# Designing a minibinder for a Comamonas excisionase family DNA binding protein

Target sequence: MTTPTVNIVGASEILMVHPQTVRDLINAGKLPAAKVGSAYVLLTKHVLDYAEKAIMAQTADRIRTPRKPRSPKRIGKVGAPQVGVAH

Starting binder sequence: SEEERRDFRDFEQLMGIAHNAVKLGAVSTKERVKELLRAIVLAYPEFAGEALGNLRSFKRIFEAMGPEKREAVEAIDEIMAMVEEQKRRKAQ

Here is the predicted structure of the unmutated complex.
Amino acid sequence: MTTPTVNIVGASEILMVHPQTVRDLINAGKLPAAKVGSAYVLLTKHVLDYAEKAIMAQTADRIRTPRKPRSPKRIGKVGAPQVGVAH
Amino acid sequence: SEEERRDFRDFEQLMGIAHNAVKLGAVSTKERVKELLRAIVLAYPEFAGEALGNLRSFKRIFEAMGPEKREAVEAIDEIMAMVEEQKRRKAQ
């Protein structure tokens, strides 16, 4: 049985993020919330909507963006500027 | 590697979020549950073994929740079968 609303902590548990991340999402306009007094109240359905959209967007981005090798690259200058002071 | 550790953390986080979305009923039909889980598994094929472990755990939880989670259980079974087949092809 799902409650119709959650607070910052409840939203953070659903999204598996730190509560400050939930505040950041609210402030960025990415997660709807109302302020009642000094506390935020969110509709549980909005948090879950965000969760689903985030999963789909992040997985799509990963598939579209080829994985890059870790540095150093074949170019040779990355990570090895042994110029002046380097031993 | 550090990138591999970060990728694994991202994978685990997405699996956990998907679990919560299905558990709390926002994603409930077999087709929608499959779409969600398939997206994660296909985006992180290097973690196929870990995905199977997560899915087995989700299945036990949803079976215990009762018949309202029947479609989620069916979706999980189908995704586990897909992952098992992918693992078998790579092992050859």

The site is a mostly helical surface of the target, made largely of E13 to V17 and L48 to I63. It mixes nonpolar side chains, such as I14, L48, I55 and M56, with the charged D49, E52 and R62. The 92-residue binder meets it with its first two helices and the loops that follow them.

All structures and binding outcomes here are computed, and none is measured. Each mutant is made from the best design so far and compared with it, and a mutation is carried forward only where stated.

1. What does L24F do in binder helix 1, where leucine touches target I14 and L48 and makes a backbone hydrogen bond to T2? It gives a poorer predicted binder. Phenylalanine rests against T2 and L48 but loses I14 and that bond, while binder N20 loses its hydrogen bond to the target E13 backbone. The rigid ring may fit badly beside I14.

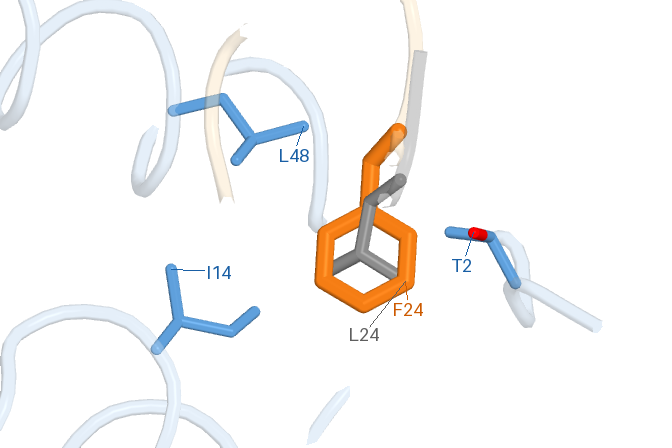
L24F, with the old side chain in gray, the new one in orange, and target T2, I14 and L48 in blue. Here and below, any dashes link polar atoms that lie close in one sampled model; only those that persist from model to model count as bonds in the text.

2. Binder A39, in helix 2, lies against target M56 and T59, so how does A39Q fare? This mutant is a poorer predicted binder. Glutamine keeps both neighbors and hydrogen-bonds to T59, and binder L42 reaches target I63, but the N20 bond to target E13 disappears. The new contacts may not repay the cost of burying a larger, polar group.

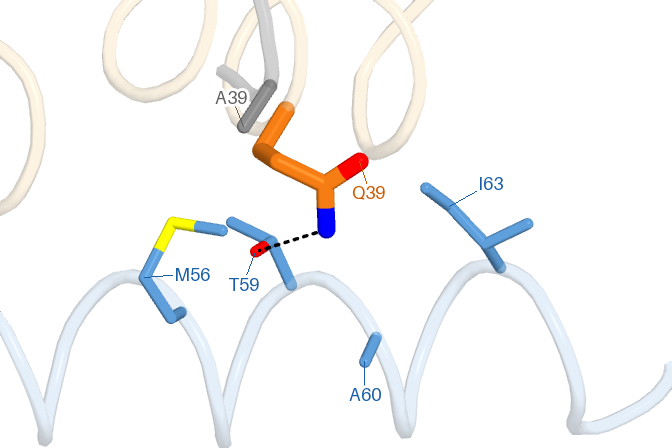
A39Q beside target M56, T59, A60 and I63.

3. What follows from Y44D, which replaces a binder loop tyrosine resting against target R62? The result is a far poorer predicted binder. It cannot be placed on the target with confidence. Although aspartate is opposite in charge to arginine, it probably cannot replace the broad surface of the ring.

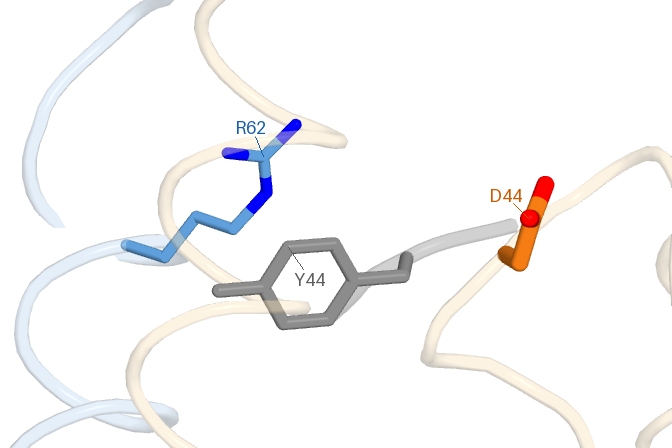
Y44D laid onto the earlier design's pose, with target R62.

4. Does E3D matter in binder helix 1, where glutamate only grazes target R67 and K68? The mutant is a comparable predicted binder. Aspartate touches target R70 instead, suggesting a loose association with this basic stretch.

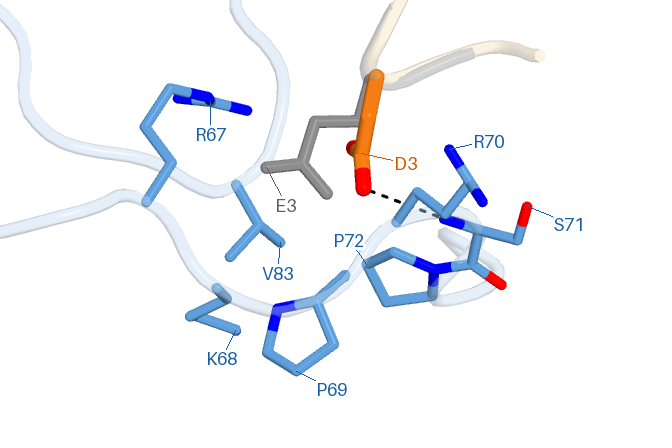
E3D near target R67, K68 and R70, with the old binder laid onto the new pose.

5. What about S1W, at a binder terminus that has no lasting contact with the target? It makes a much poorer predicted binder. Tryptophan finds no steady partner either, so the contacts do not explain the drop.

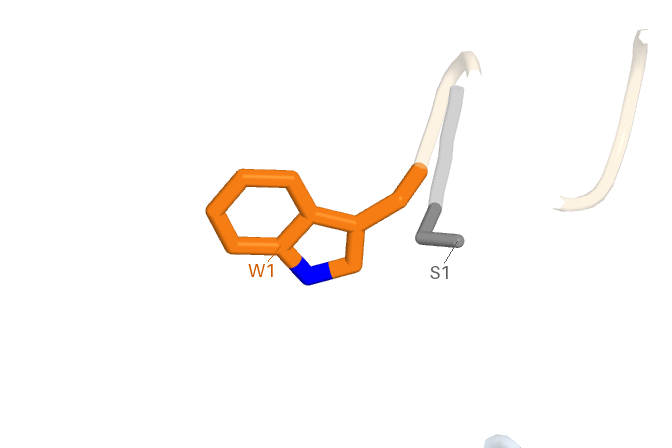
S1W, with the old binder laid onto the new pose and no target residue near enough to draw.

6. Binder loop residue E46 forms a salt bridge with target R62, so what does E46K do? The charge reversal yields a poorer predicted binder. Lysine has no stable target contact, and the N20 bond to target E13 is lost. Replacing an attraction to R62 with a like charge is the probable cause.

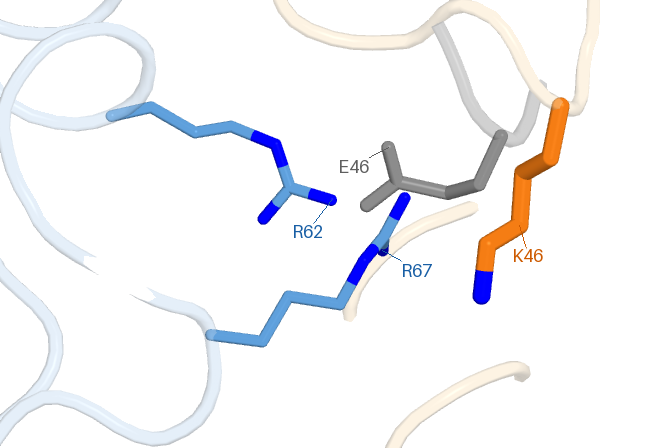
E46K with target R62 and R67.

7. How does E35D fare in binder helix 2, where glutamate leans on target M56? As a predicted binder, it is about equal. The shorter aspartate only brushes M56, while binder L36 gains contact with target E52. The N20 bond to target E13 goes here too, so its loss alone is unlikely to explain the earlier setbacks.

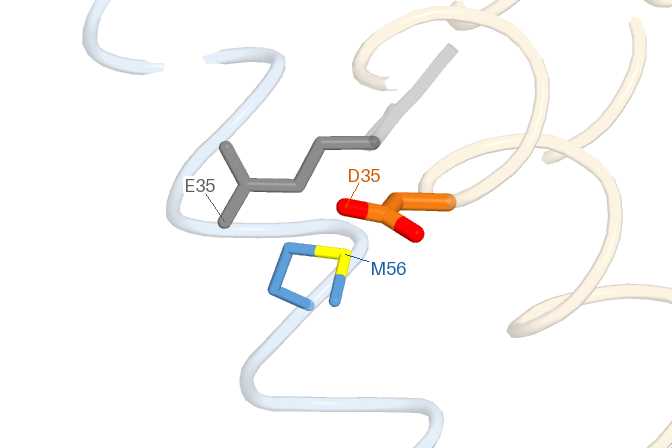
E35D next to target M56.

8. What happens when Y44I puts isoleucine in place of the binder ring that lies against target R62? A far poorer predicted binder results, with no reliable placement on the target. Neither an acid nor a branched hydrocarbon substitutes for tyrosine, which suggests that its flat aromatic face suits the arginine.

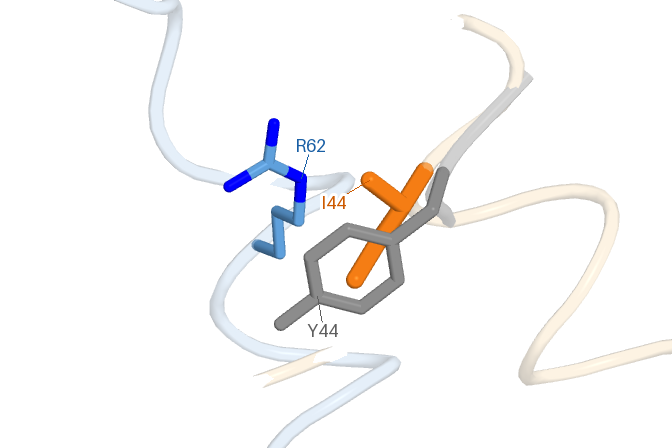
Y44I laid onto the earlier design's pose, with target R62.

9. What does L24Q do to the binder position that meets target T2, I14 and L48? The mutant is a poorer predicted binder. Glutamine retains only L48. Like phenylalanine it gives up I14, which points to a role for that nonpolar contact.

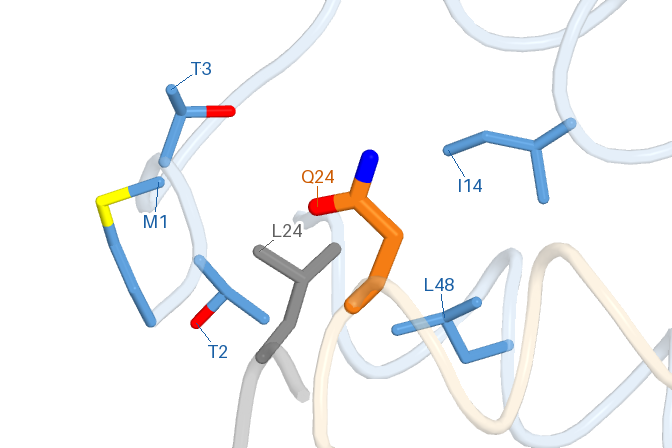
L24Q among target T2, I14 and L48.

10. Binder A26 touches target L48 from the loop after helix 1, so what comes of A26H? This is a better predicted binder, and it becomes the best design so far. Histidine keeps L48 and adds packing and a hydrogen bond with target D49, although binder V27 leaves target E52. Reaching the acidic edge of the site plausibly provides the gain.

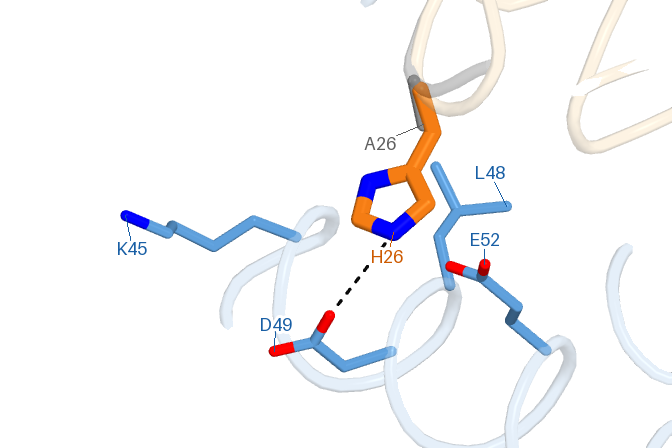
A26H with target K45, L48, D49 and E52.

11. How does A21G fare in binder helix 1, where alanine just brushes target L48? It is a poorer predicted binder. Glycine makes the same marginal contact, so the cost may come from a more flexible helix or the space left by the missing methyl group.

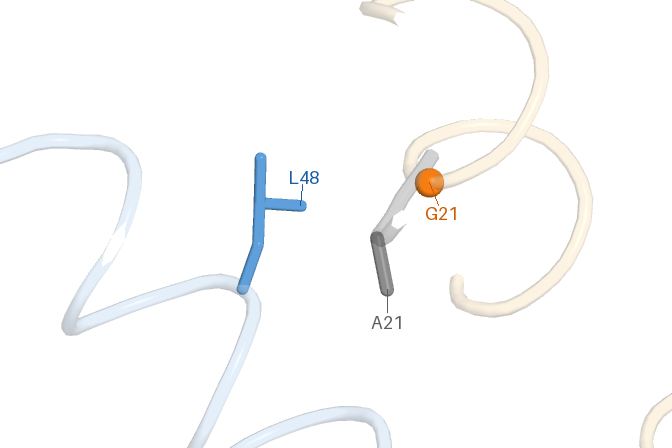
A21G beside target L48.

12. And how does A21L fare, replacing that same binder alanine at the fringe of target L48? The mutant is a better predicted binder, so the best design so far now carries A21L and A26H. Leucine nestles against target L48, A51 and E52. Binder H26 gains packing and a hydrogen bond with E52, while binder L24 releases L48. Leucine probably fills space that alanine and glycine leave open.

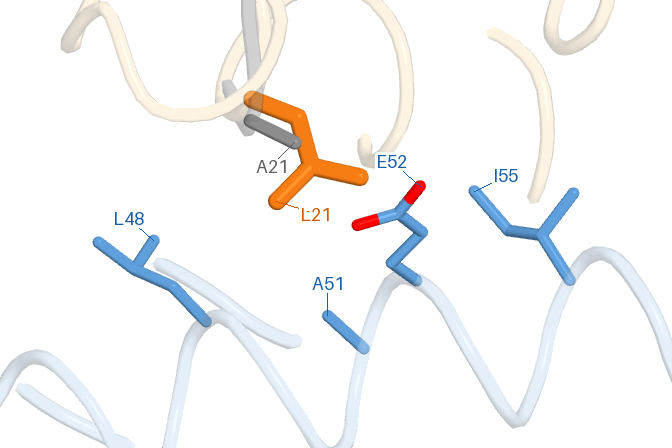
A21L among target L48, A51, E52 and I55.

13. Does E3Q change anything, given that binder E3 has no persistent target partner in this design? The mutant is a similar predicted binder. Glutamine has no partner either, and the charge here seems to matter little.

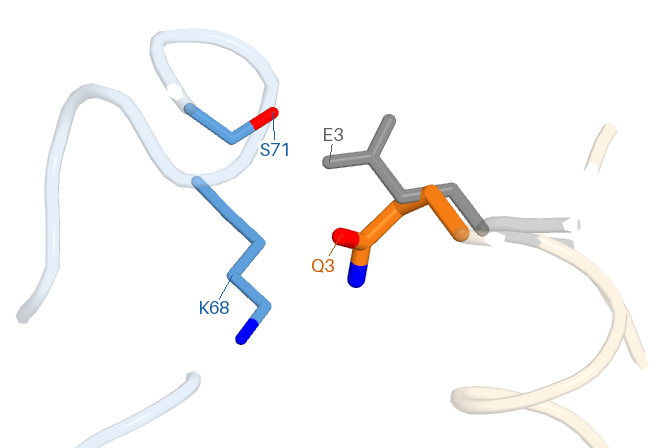
E3Q near target K68 and S71.

14. What does the reversion H26A do, now that the binder histidine touches target L48 and hydrogen-bonds to D49 and E52? It leaves a roughly equivalent predicted binder, and H26 stays. Alanine touches only L48. With L21 in place, the histidine's bonds apparently add little, showing how a mutation's value can depend on its neighbors.

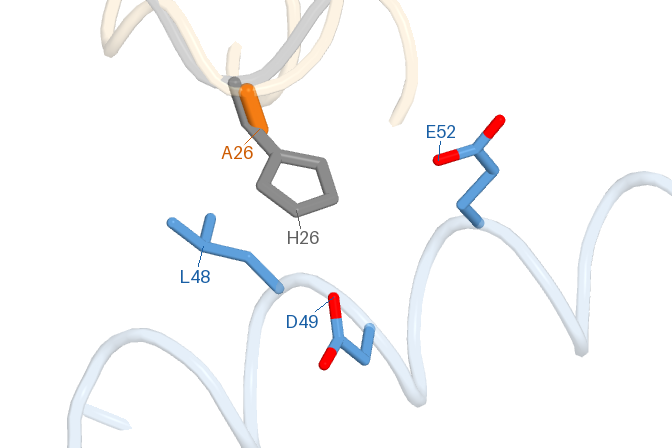
H26A with target L48, D49 and E52.

15. Binder L24 now rests only on target I14, so what does L24M bring? The mutant is about as good a predicted binder. Methionine holds I14 and also reaches target L48. A flexible nonpolar chain that preserves the I14 contact seems acceptable, although phenylalanine and glutamine were tried in an earlier design.

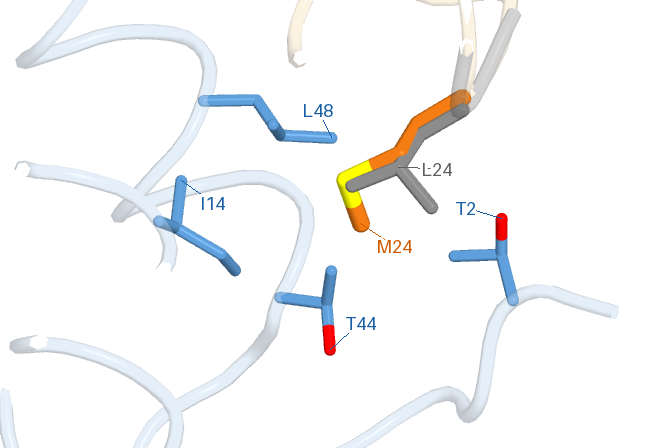
L24M among target T2, I14, T44 and L48.

16. What is the effect of A43L in binder helix 2, where alanine sits against target T59 and R62 and makes a backbone hydrogen bond to R62? It produces a far poorer predicted binder. Leucine keeps the R62 contacts but loses T59, and the binder shifts, with its D7 trading a salt bridge to target R62 for bridges to R67 and R70. There is probably too little room for leucine in the original arrangement.

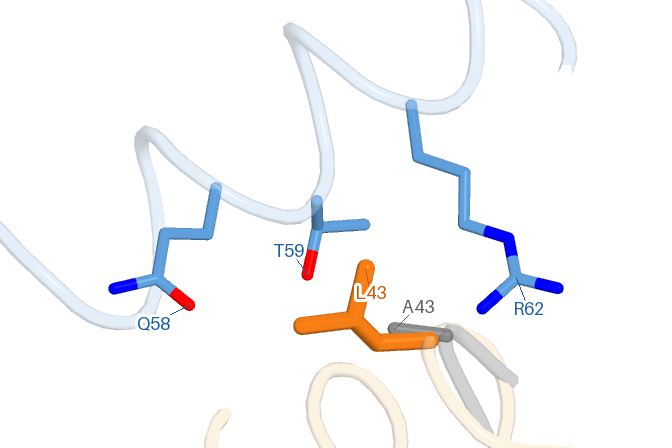
A43L by target Q58, T59 and R62, with the old binder laid onto the new pose.

17. R32 in binder helix 2 forms a salt bridge with target E52, so how does R32A fare? It is a comparable predicted binder. Alanine makes no lasting target contact. The bridge may contribute little because water competes for both charges, or because binder L21 and H26 already engage E52.

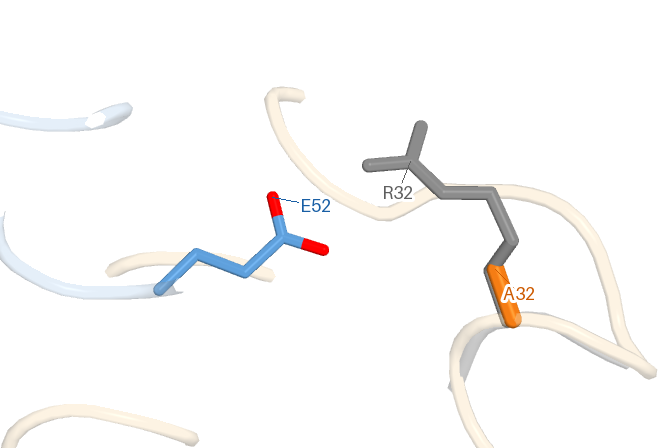
R32A opposite target E52.

18. What does L42F do in binder helix 2, where leucine skims target I63? The mutant is much the same as a predicted binder. Phenylalanine settles on no target residue, suggesting that this position lies at the margin of the interface.

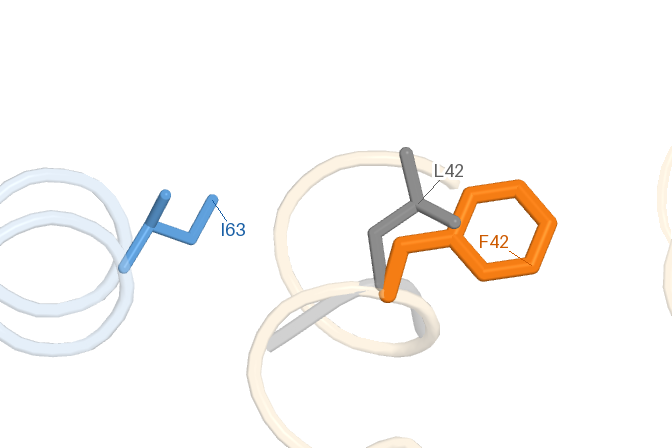
L42F near target I63.

The best design overall carries A21L and A26H. It is a better predicted binder than the starting design, and its interface is modelled with confidence.

Final binder sequence: SEEERRDFRDFEQLMGIAHNLVKLGHVSTKERVKELLRAIVLAYPEFAGEALGNLRSFKRIFEAMGPEKREAVEAIDEIMAMVEEQKRRKAQ

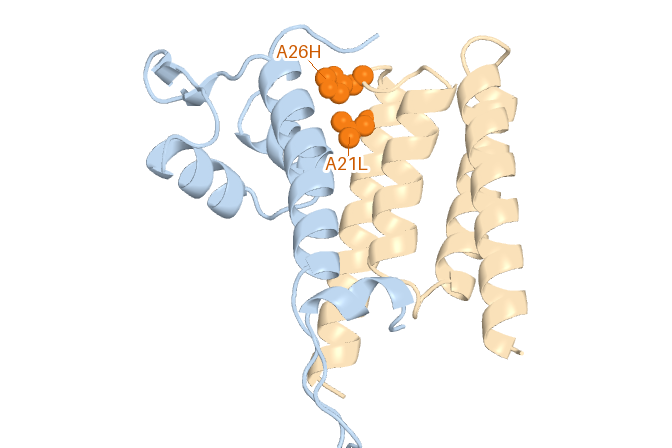
The final complex, with the target in pale blue, the binder in pale orange and the side chains that differ from the start as orange spheres.

The predictions favor a binder that covers the target's nonpolar surface with closely fitting side chains. Leucine suits binder position 21, against target L48, A51 and E52, and leucine or methionine suits position 24, against target I14. Histidine at 26 can bond to the acidic rim, but adds little once L21 is present. Binder L14, I17, L36 and I40 surround target I55, and binder Q13 and N20 bond to the target backbone, though none of these was mutated.

Around target R62, the predictions favor tyrosine at binder position 44, an acidic side chain at 46, and small alanines at 39 and 43. Positions 3, 32, 35 and 42 tolerate the mutations tried. The changes to avoid are removing the ring at 44, adding bulk at 39 or 43, reversing the charge at 46, and placing glycine at 21, phenylalanine or glutamine at 24, or tryptophan at 1.